A proline in a loop of the target, beside a stretch of beta strands rich in glutamates and threonines, marked the site approached by a 112-residue nanobody. The target was a bacterial HipA N-terminal subdomain 1 domain-containing protein. Every structure here, and every gain, loss or neutral effect, was computed rather than measured.

Target sequence: MGRIANVYYQGRLAGELEEVSNVEYTFAYSESYLIDGVPISFLLPLRQEPYTSEELLPFFDNLVSEGWLQKMQSQYQNIDEHDRFGLLVSNGKDLVGAVTVEPREAEDGTEE

Starting nanobody: EVQLVESGGGLVQAGGSLRLSCVASGITLSRYYTAWYRQPPGNERDWVATILRRRTYYADSVKGRFTVSRDNAKNTLYLQMNSLEPEDTATYYCWDRRNKIWGQGTLVTVSS

Numbering ran sequentially along each chain, without an antibody scheme. Binder Tyr33, Thr50 and Tyr57 surrounded that proline, target Pro50, while framework residues Tyr37, Trp47 and Asp60 met the target's Gln48–Glu49 segment. Each mutant was built on and compared with the parent sequence, meaning the best design up to that point.

R31K/Y33H/R53S altered CDR1 and CDR2. Binder Arg31 had no lasting contact, Tyr33 rested on target Pro50 and Thr52, and Arg53 formed a salt bridge with target Glu18. The mutant was entered as a predicted regression from the parent sequence. It could not be placed reliably on the target. Lost packing or the lost charge pair may have been responsible.

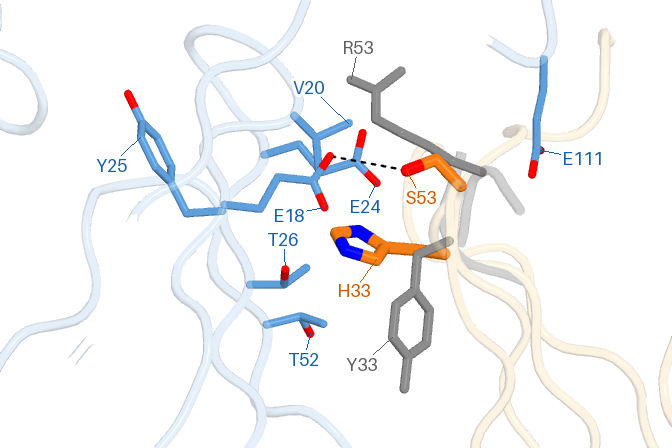
Y33H and R53S near target Glu18, Thr26 and Thr52, with old side chains in gray, new ones in orange and target residues in blue. These views use one predicted model apiece and draw its polar contacts as dashes; the text follows the consensus of the predictions, so the two can differ.

Y33L/R97H replaced the same tyrosine along with CDR3 Arg97, which lay against target Thr52 and hydrogen-bonded to it and to the Ser53 backbone. For this mutant, predicted binding was steady, and the parent sequence was kept. Leu33 and His97 both leaned on target Thr52, suggesting that the arginine's hydrogen bonds were dispensable while that threonine stayed covered.

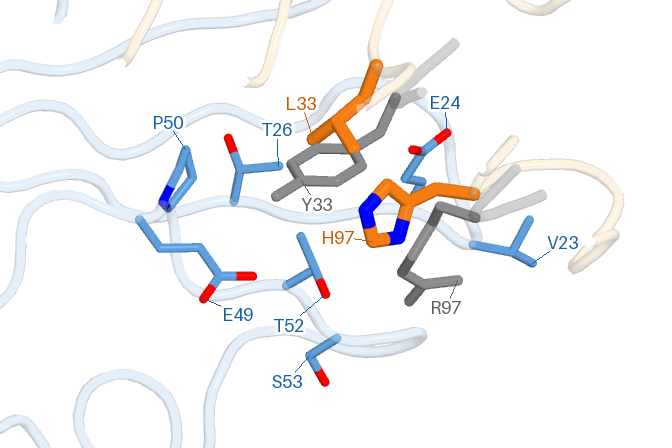
R97H and Y33L beside target Pro50, Thr52 and Ser53.

R53N/Y57L changed CDR2 at Arg53, the partner of target Glu18, and at Tyr57, which lay across target Ala28 and Pro50. The computed annotation was affinity-reducing. No dependable binding geometry emerged. Asparagine lacks the charge and leucine the flat ring, and either loss could have mattered.

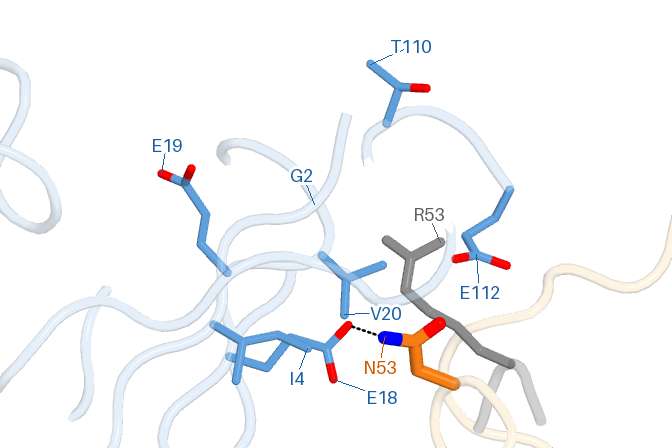
R53N near target Ile4, Glu18 and Val20.

L52F/Y57V enlarged CDR2 Leu52, which sat on target Thr26, and shortened Tyr57 over target Ala28 and Pro50. It went down as a modelled regression. The new contacts were unresolved, but phenylalanine may have crowded the strand, or valine may have fallen short of the proline.

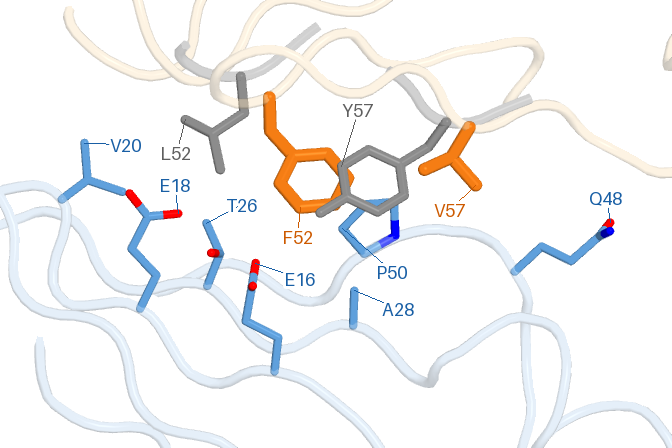
L52F and Y57V with target Thr26, Ala28 and Pro50.

Y33V/L52D exchanged the binder side chains covering target Pro50, Thr52 and Thr26. For this pair, expected binding was lower. The nanobody's position became uncertain. An aspartate near target Glu18 could plausibly have been repelled, and valine offered less packing surface than tyrosine.

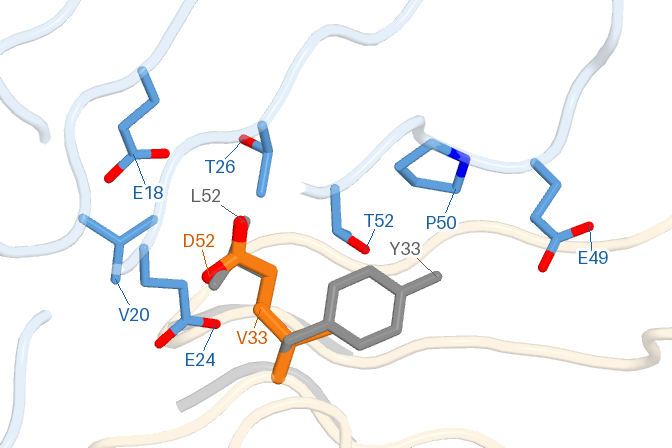
Y33V and L52D laid onto the earlier design's pose, near target Glu18, Thr26, Pro50 and Thr52.

R97Y/K100Y put tyrosines in CDR3 in place of Arg97, on target Thr52 and Ser53, and Lys100, salt-bridged to target Glu54. The prediction was annotated as affinity-reducing. No trustworthy complex was obtained. Removing positive charge opposite an acidic surface was one possible cause, although the two substitutions could not be separated.

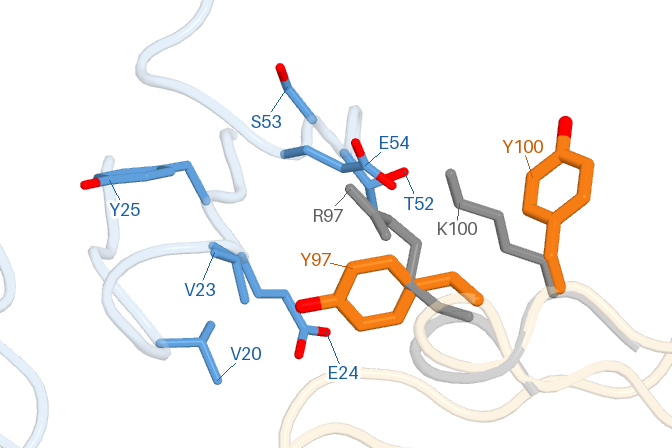
R97Y and K100Y laid onto the earlier design's pose, beside target Thr52, Ser53 and Glu54.

Y33L/L52F removed the ring over target Pro50 and Thr52 and introduced one where binder Leu52 met target Thr26. The entry was a predicted step back from the parent sequence, with no well-defined placement. Since Y33L had been tolerated alongside R97H, suspicion fell on the bulk of Phe52.

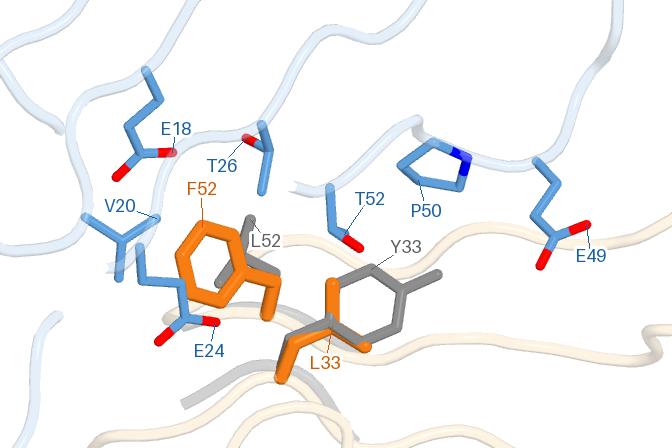
Y33L and L52F laid onto the earlier design's pose, with target Val20, Thr26, Pro50 and Thr52.

Y33L/R97F again replaced binder Tyr33 and Arg97, which shared target Thr52. For this mutant, predicted binding was higher, and it became the parent sequence. Leu33 contacted target Thr26 and Thr52, while Phe97 spread over target Glu24, Thr52 and Ser53. The only difference from Y33L/R97H was at position 97, so phenylalanine outperformed histidine in this background, probably because its larger, nonpolar ring covered the strands better.

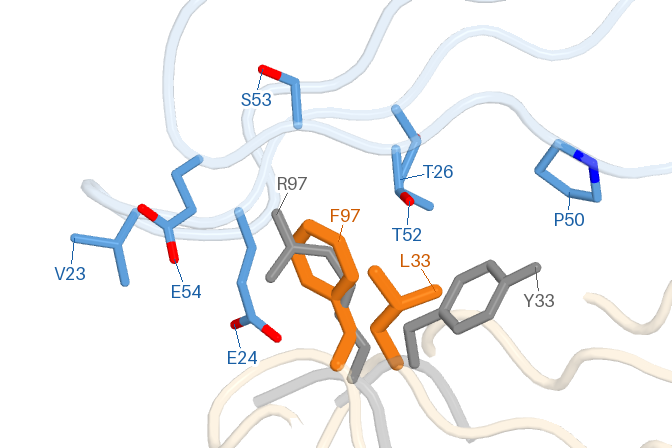
R97F and Y33L with target Glu24, Thr26, Thr52 and Ser53.

L29F/R54A changed CDR1 Leu29, which had no persistent contact, and CDR2 Arg54, which in the new parent only grazed target Asp108 and Thr110. The computed annotation was affinity-neutral, and neither substitution was retained. Phe29 and Ala54 both stayed out of steady contact, consistent with little being at stake there in this parent.

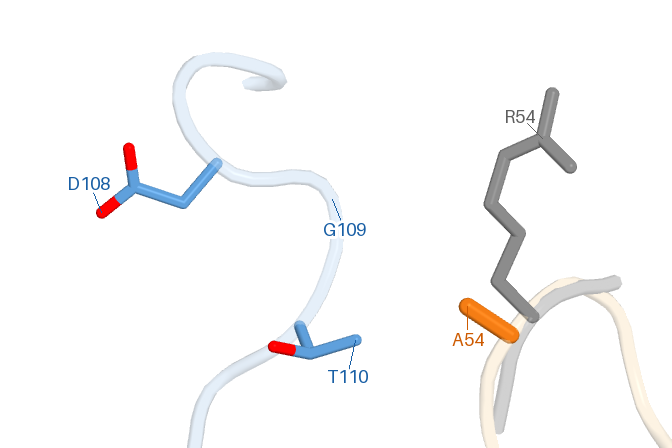
R54A near target Asp108, Gly109 and Thr110.

Y32V/R53K/R54W replaced CDR1 Tyr32, resting on target Val20; Arg53, paired with target Glu18 and hydrogen-bonded to the Val20 backbone; and the loosely engaged Arg54. It was entered as a predicted regression. Trp54 lay against target Ile4 and Glu18, hydrogen-bonding to the latter, and the framework gained packing along target Gln48 to Pro50. However, Val32 merely brushed target Glu24, Lys53 disengaged, and binder Arg55 lost its salt bridge to Glu18. The added packing apparently did not repay those losses.

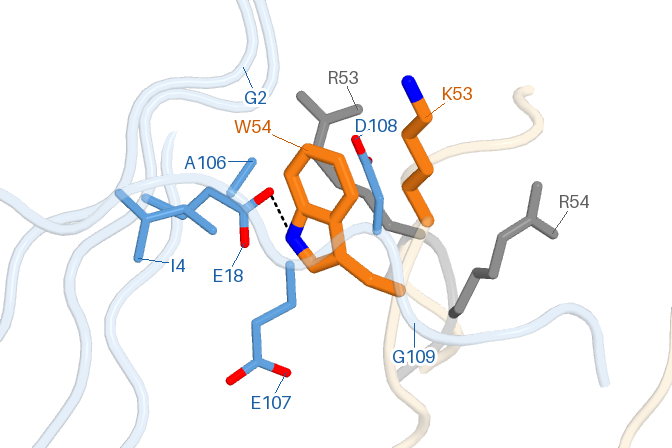
R54W and R53K near target Gly2, Ile4, Glu18 and Ala106.

S30Q/R54A altered CDR1 Ser30, in glancing contact with target Glu24, and Arg54, at the fringe of target Asp108 and Thr110. For this combination, modelled binding was lower. Neither new residue held a contact, and so small a change at the interface did not explain the result.

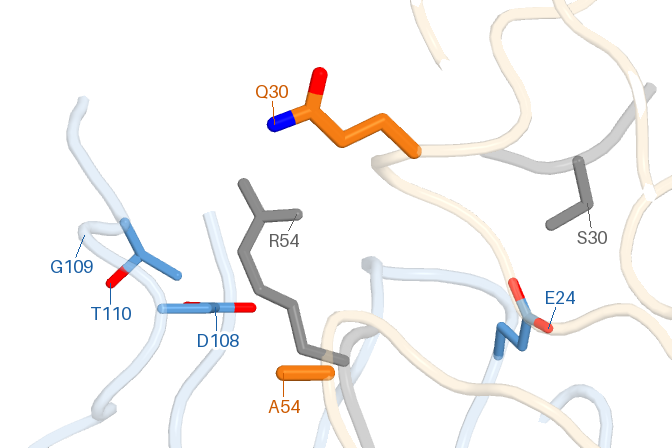
R54A and S30Q with target Glu24, Asp108 and Thr110.

Y57M/R98K replaced the binder ring on target Ala28 and Pro50, together with CDR3 Arg98, which packed against and salt-bridged target Glu24. The prediction was annotated as strongly affinity-reducing, and the complex could not be modelled with confidence. Every mutant lacking Tyr57 had fared worse, suggesting that the proline favored a rigid aromatic partner, though another substitution was present each time.

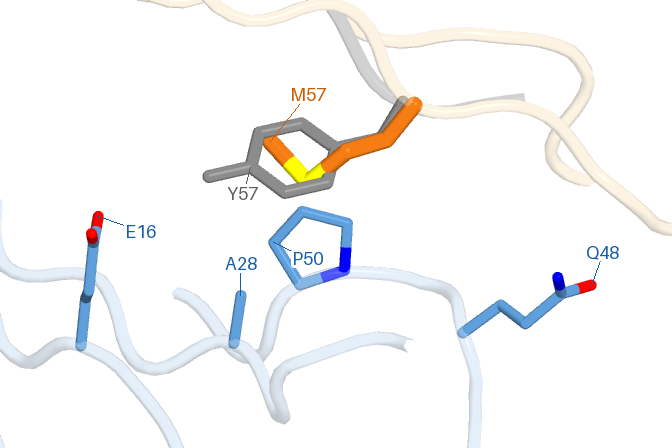
Y57M beside target Glu16, Ala28 and Pro50.

R31K/L52R changed binder Arg31, still without a stable partner, and Leu52, now lying on target Val20 and Thr26. The entry was a large predicted regression from the parent sequence. No reliable arrangement was found. Despite the nearby glutamates, a long, charged side chain at position 52 probably fitted poorly over the valine and threonine.

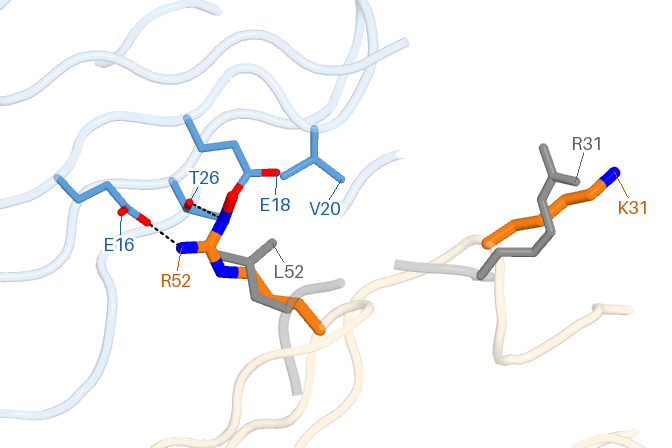
L52R and R31K with target Glu16, Glu18, Val20 and Thr26.

S30Q/L52T lengthened binder Ser30, at the edge of target Glu24, and shortened Leu52 on target Val20 and Thr26. For this mutant, computed binding was higher, and both substitutions were carried forward. Binder Thr52 kept the Val20 contact and hydrogen-bonded to target Glu18, while Gln30 held no contact. Binder Arg53 and Arg55 gave up their salt bridges to Glu18, but Arg54 reached the backbone of target Gly2, Leu33 met target Glu24, and Trp47 met target Pro50. Threonine was the likelier contributor, offering a methyl group for the valine and a hydroxyl for the carboxylate, but it was not tested alone.

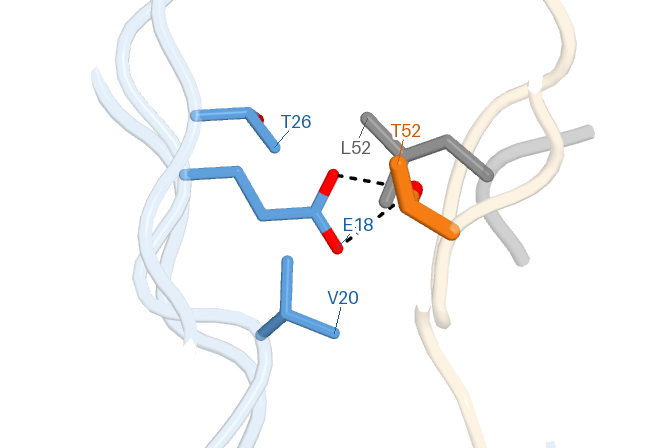
L52T with target Glu18, Val20 and Thr26.

Y32F/T52N removed the hydroxyl of binder Tyr32, which skimmed target Val20 and Glu24, and replaced the threonine spanning target Glu18 and Val20. The computed annotation was sharply affinity-reducing. Phe32 made no lasting contact, and Asn52 scarcely reached the threonine's partners. Binder Arg54 also lost its packing and backbone hydrogen bond with target Glu18, and Arg55 left target Ile4. Polarity alone seemed insufficient at position 52, where threonine's compact, branched shape may have helped seat the whole loop.

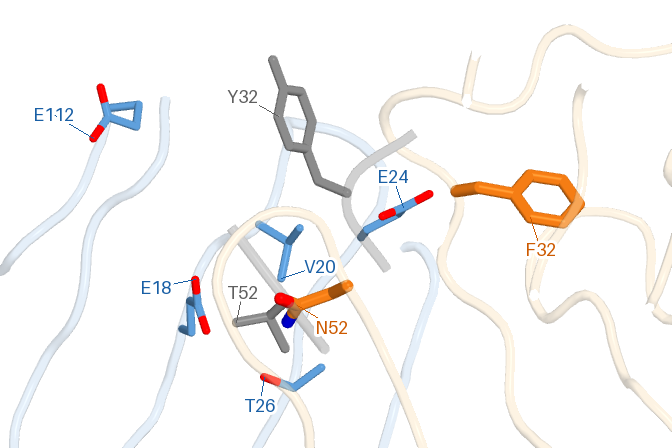
T52N and Y32F near target Glu18, Val20 and Glu24.

Y32K/R53L/R98Y changed a residue in each CDR. Binder Tyr32 lightly touched target Val20 and Glu24, Arg53 now rested on target Met1, and Arg98 only grazed target Val23 and Glu24. The mutant was entered as a predicted improvement and became the parent sequence. Tyr98 settled against target Val23, while Lys32 and Leu53 made only marginal contacts. Binder Arg55 and Tyr57 both gained packing on target Glu16. The extra packing may explain the gain, though no single substitution could be credited. Arg53 had perhaps become replaceable once it no longer paired with target Glu18.

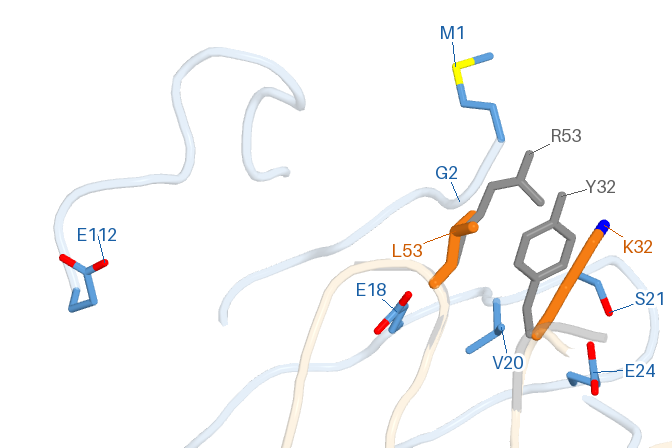
R53L and Y32K near target Met1, Gly2, Glu18, Val20 and Glu24.

That mutant was the best design overall. It carried S30Q/Y32K/Y33L/L52T/R53L/R97F/R98Y, had a confidently modelled interface, and was predicted to bind far better than the starting nanobody.

Final sequence: EVQLVESGGGLVQAGGSLRLSCVASGITLQRKLTAWYRQPPGNERDWVATITLRRTYYADSVKGRFTVSRDNAKNTLYLQMNSLEPEDTATYYCWDFYNKIWGQGTLVTVSS

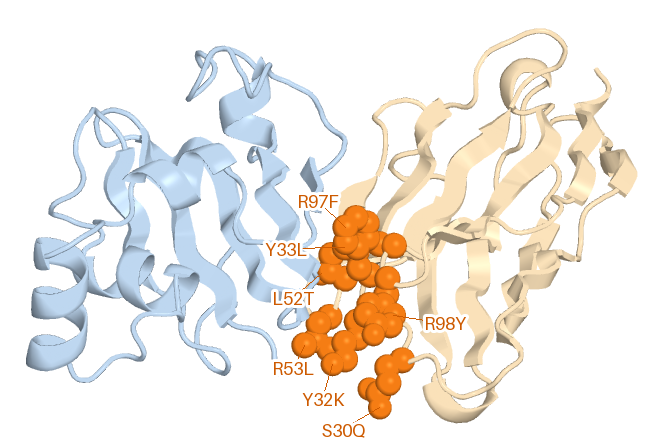
The whole final complex, with the target in pale blue, the binder in pale orange and side chains that differ from the start as orange spheres.

The predictions favored a binder that covered the target's strands with close-fitting, uncharged side chains. That meant leucine at binder position 33 and phenylalanine at 97 over target Glu24 and Thr52, and threonine at 52 between target Glu18 and Val20. They also favored keeping Tyr57 across target Glu16, Ala28 and Pro50 and, less certainly, placing tyrosine at 98 against target Val23. Around these, the best model had binder Tyr37, Trp47, Thr50 and Asp60 holding the target's Gln48–Pro50 loop, and Arg54 engaging target Gly2 and Glu18. Binder Arg55, Lys63 and Lys100 supplied positive charges for target Glu16, Glu31 and Glu54, respectively.

The predictions disfavored mutants with an aromatic, charged or amide side chain at binder position 52, a nonaromatic one at 57, or tyrosines at both 97 and 100. Mutants replacing Arg53 also did poorly while it still paired with target Glu18. All of these cautions came from combined substitutions, and those at positions 52 and 57 recurred most consistently.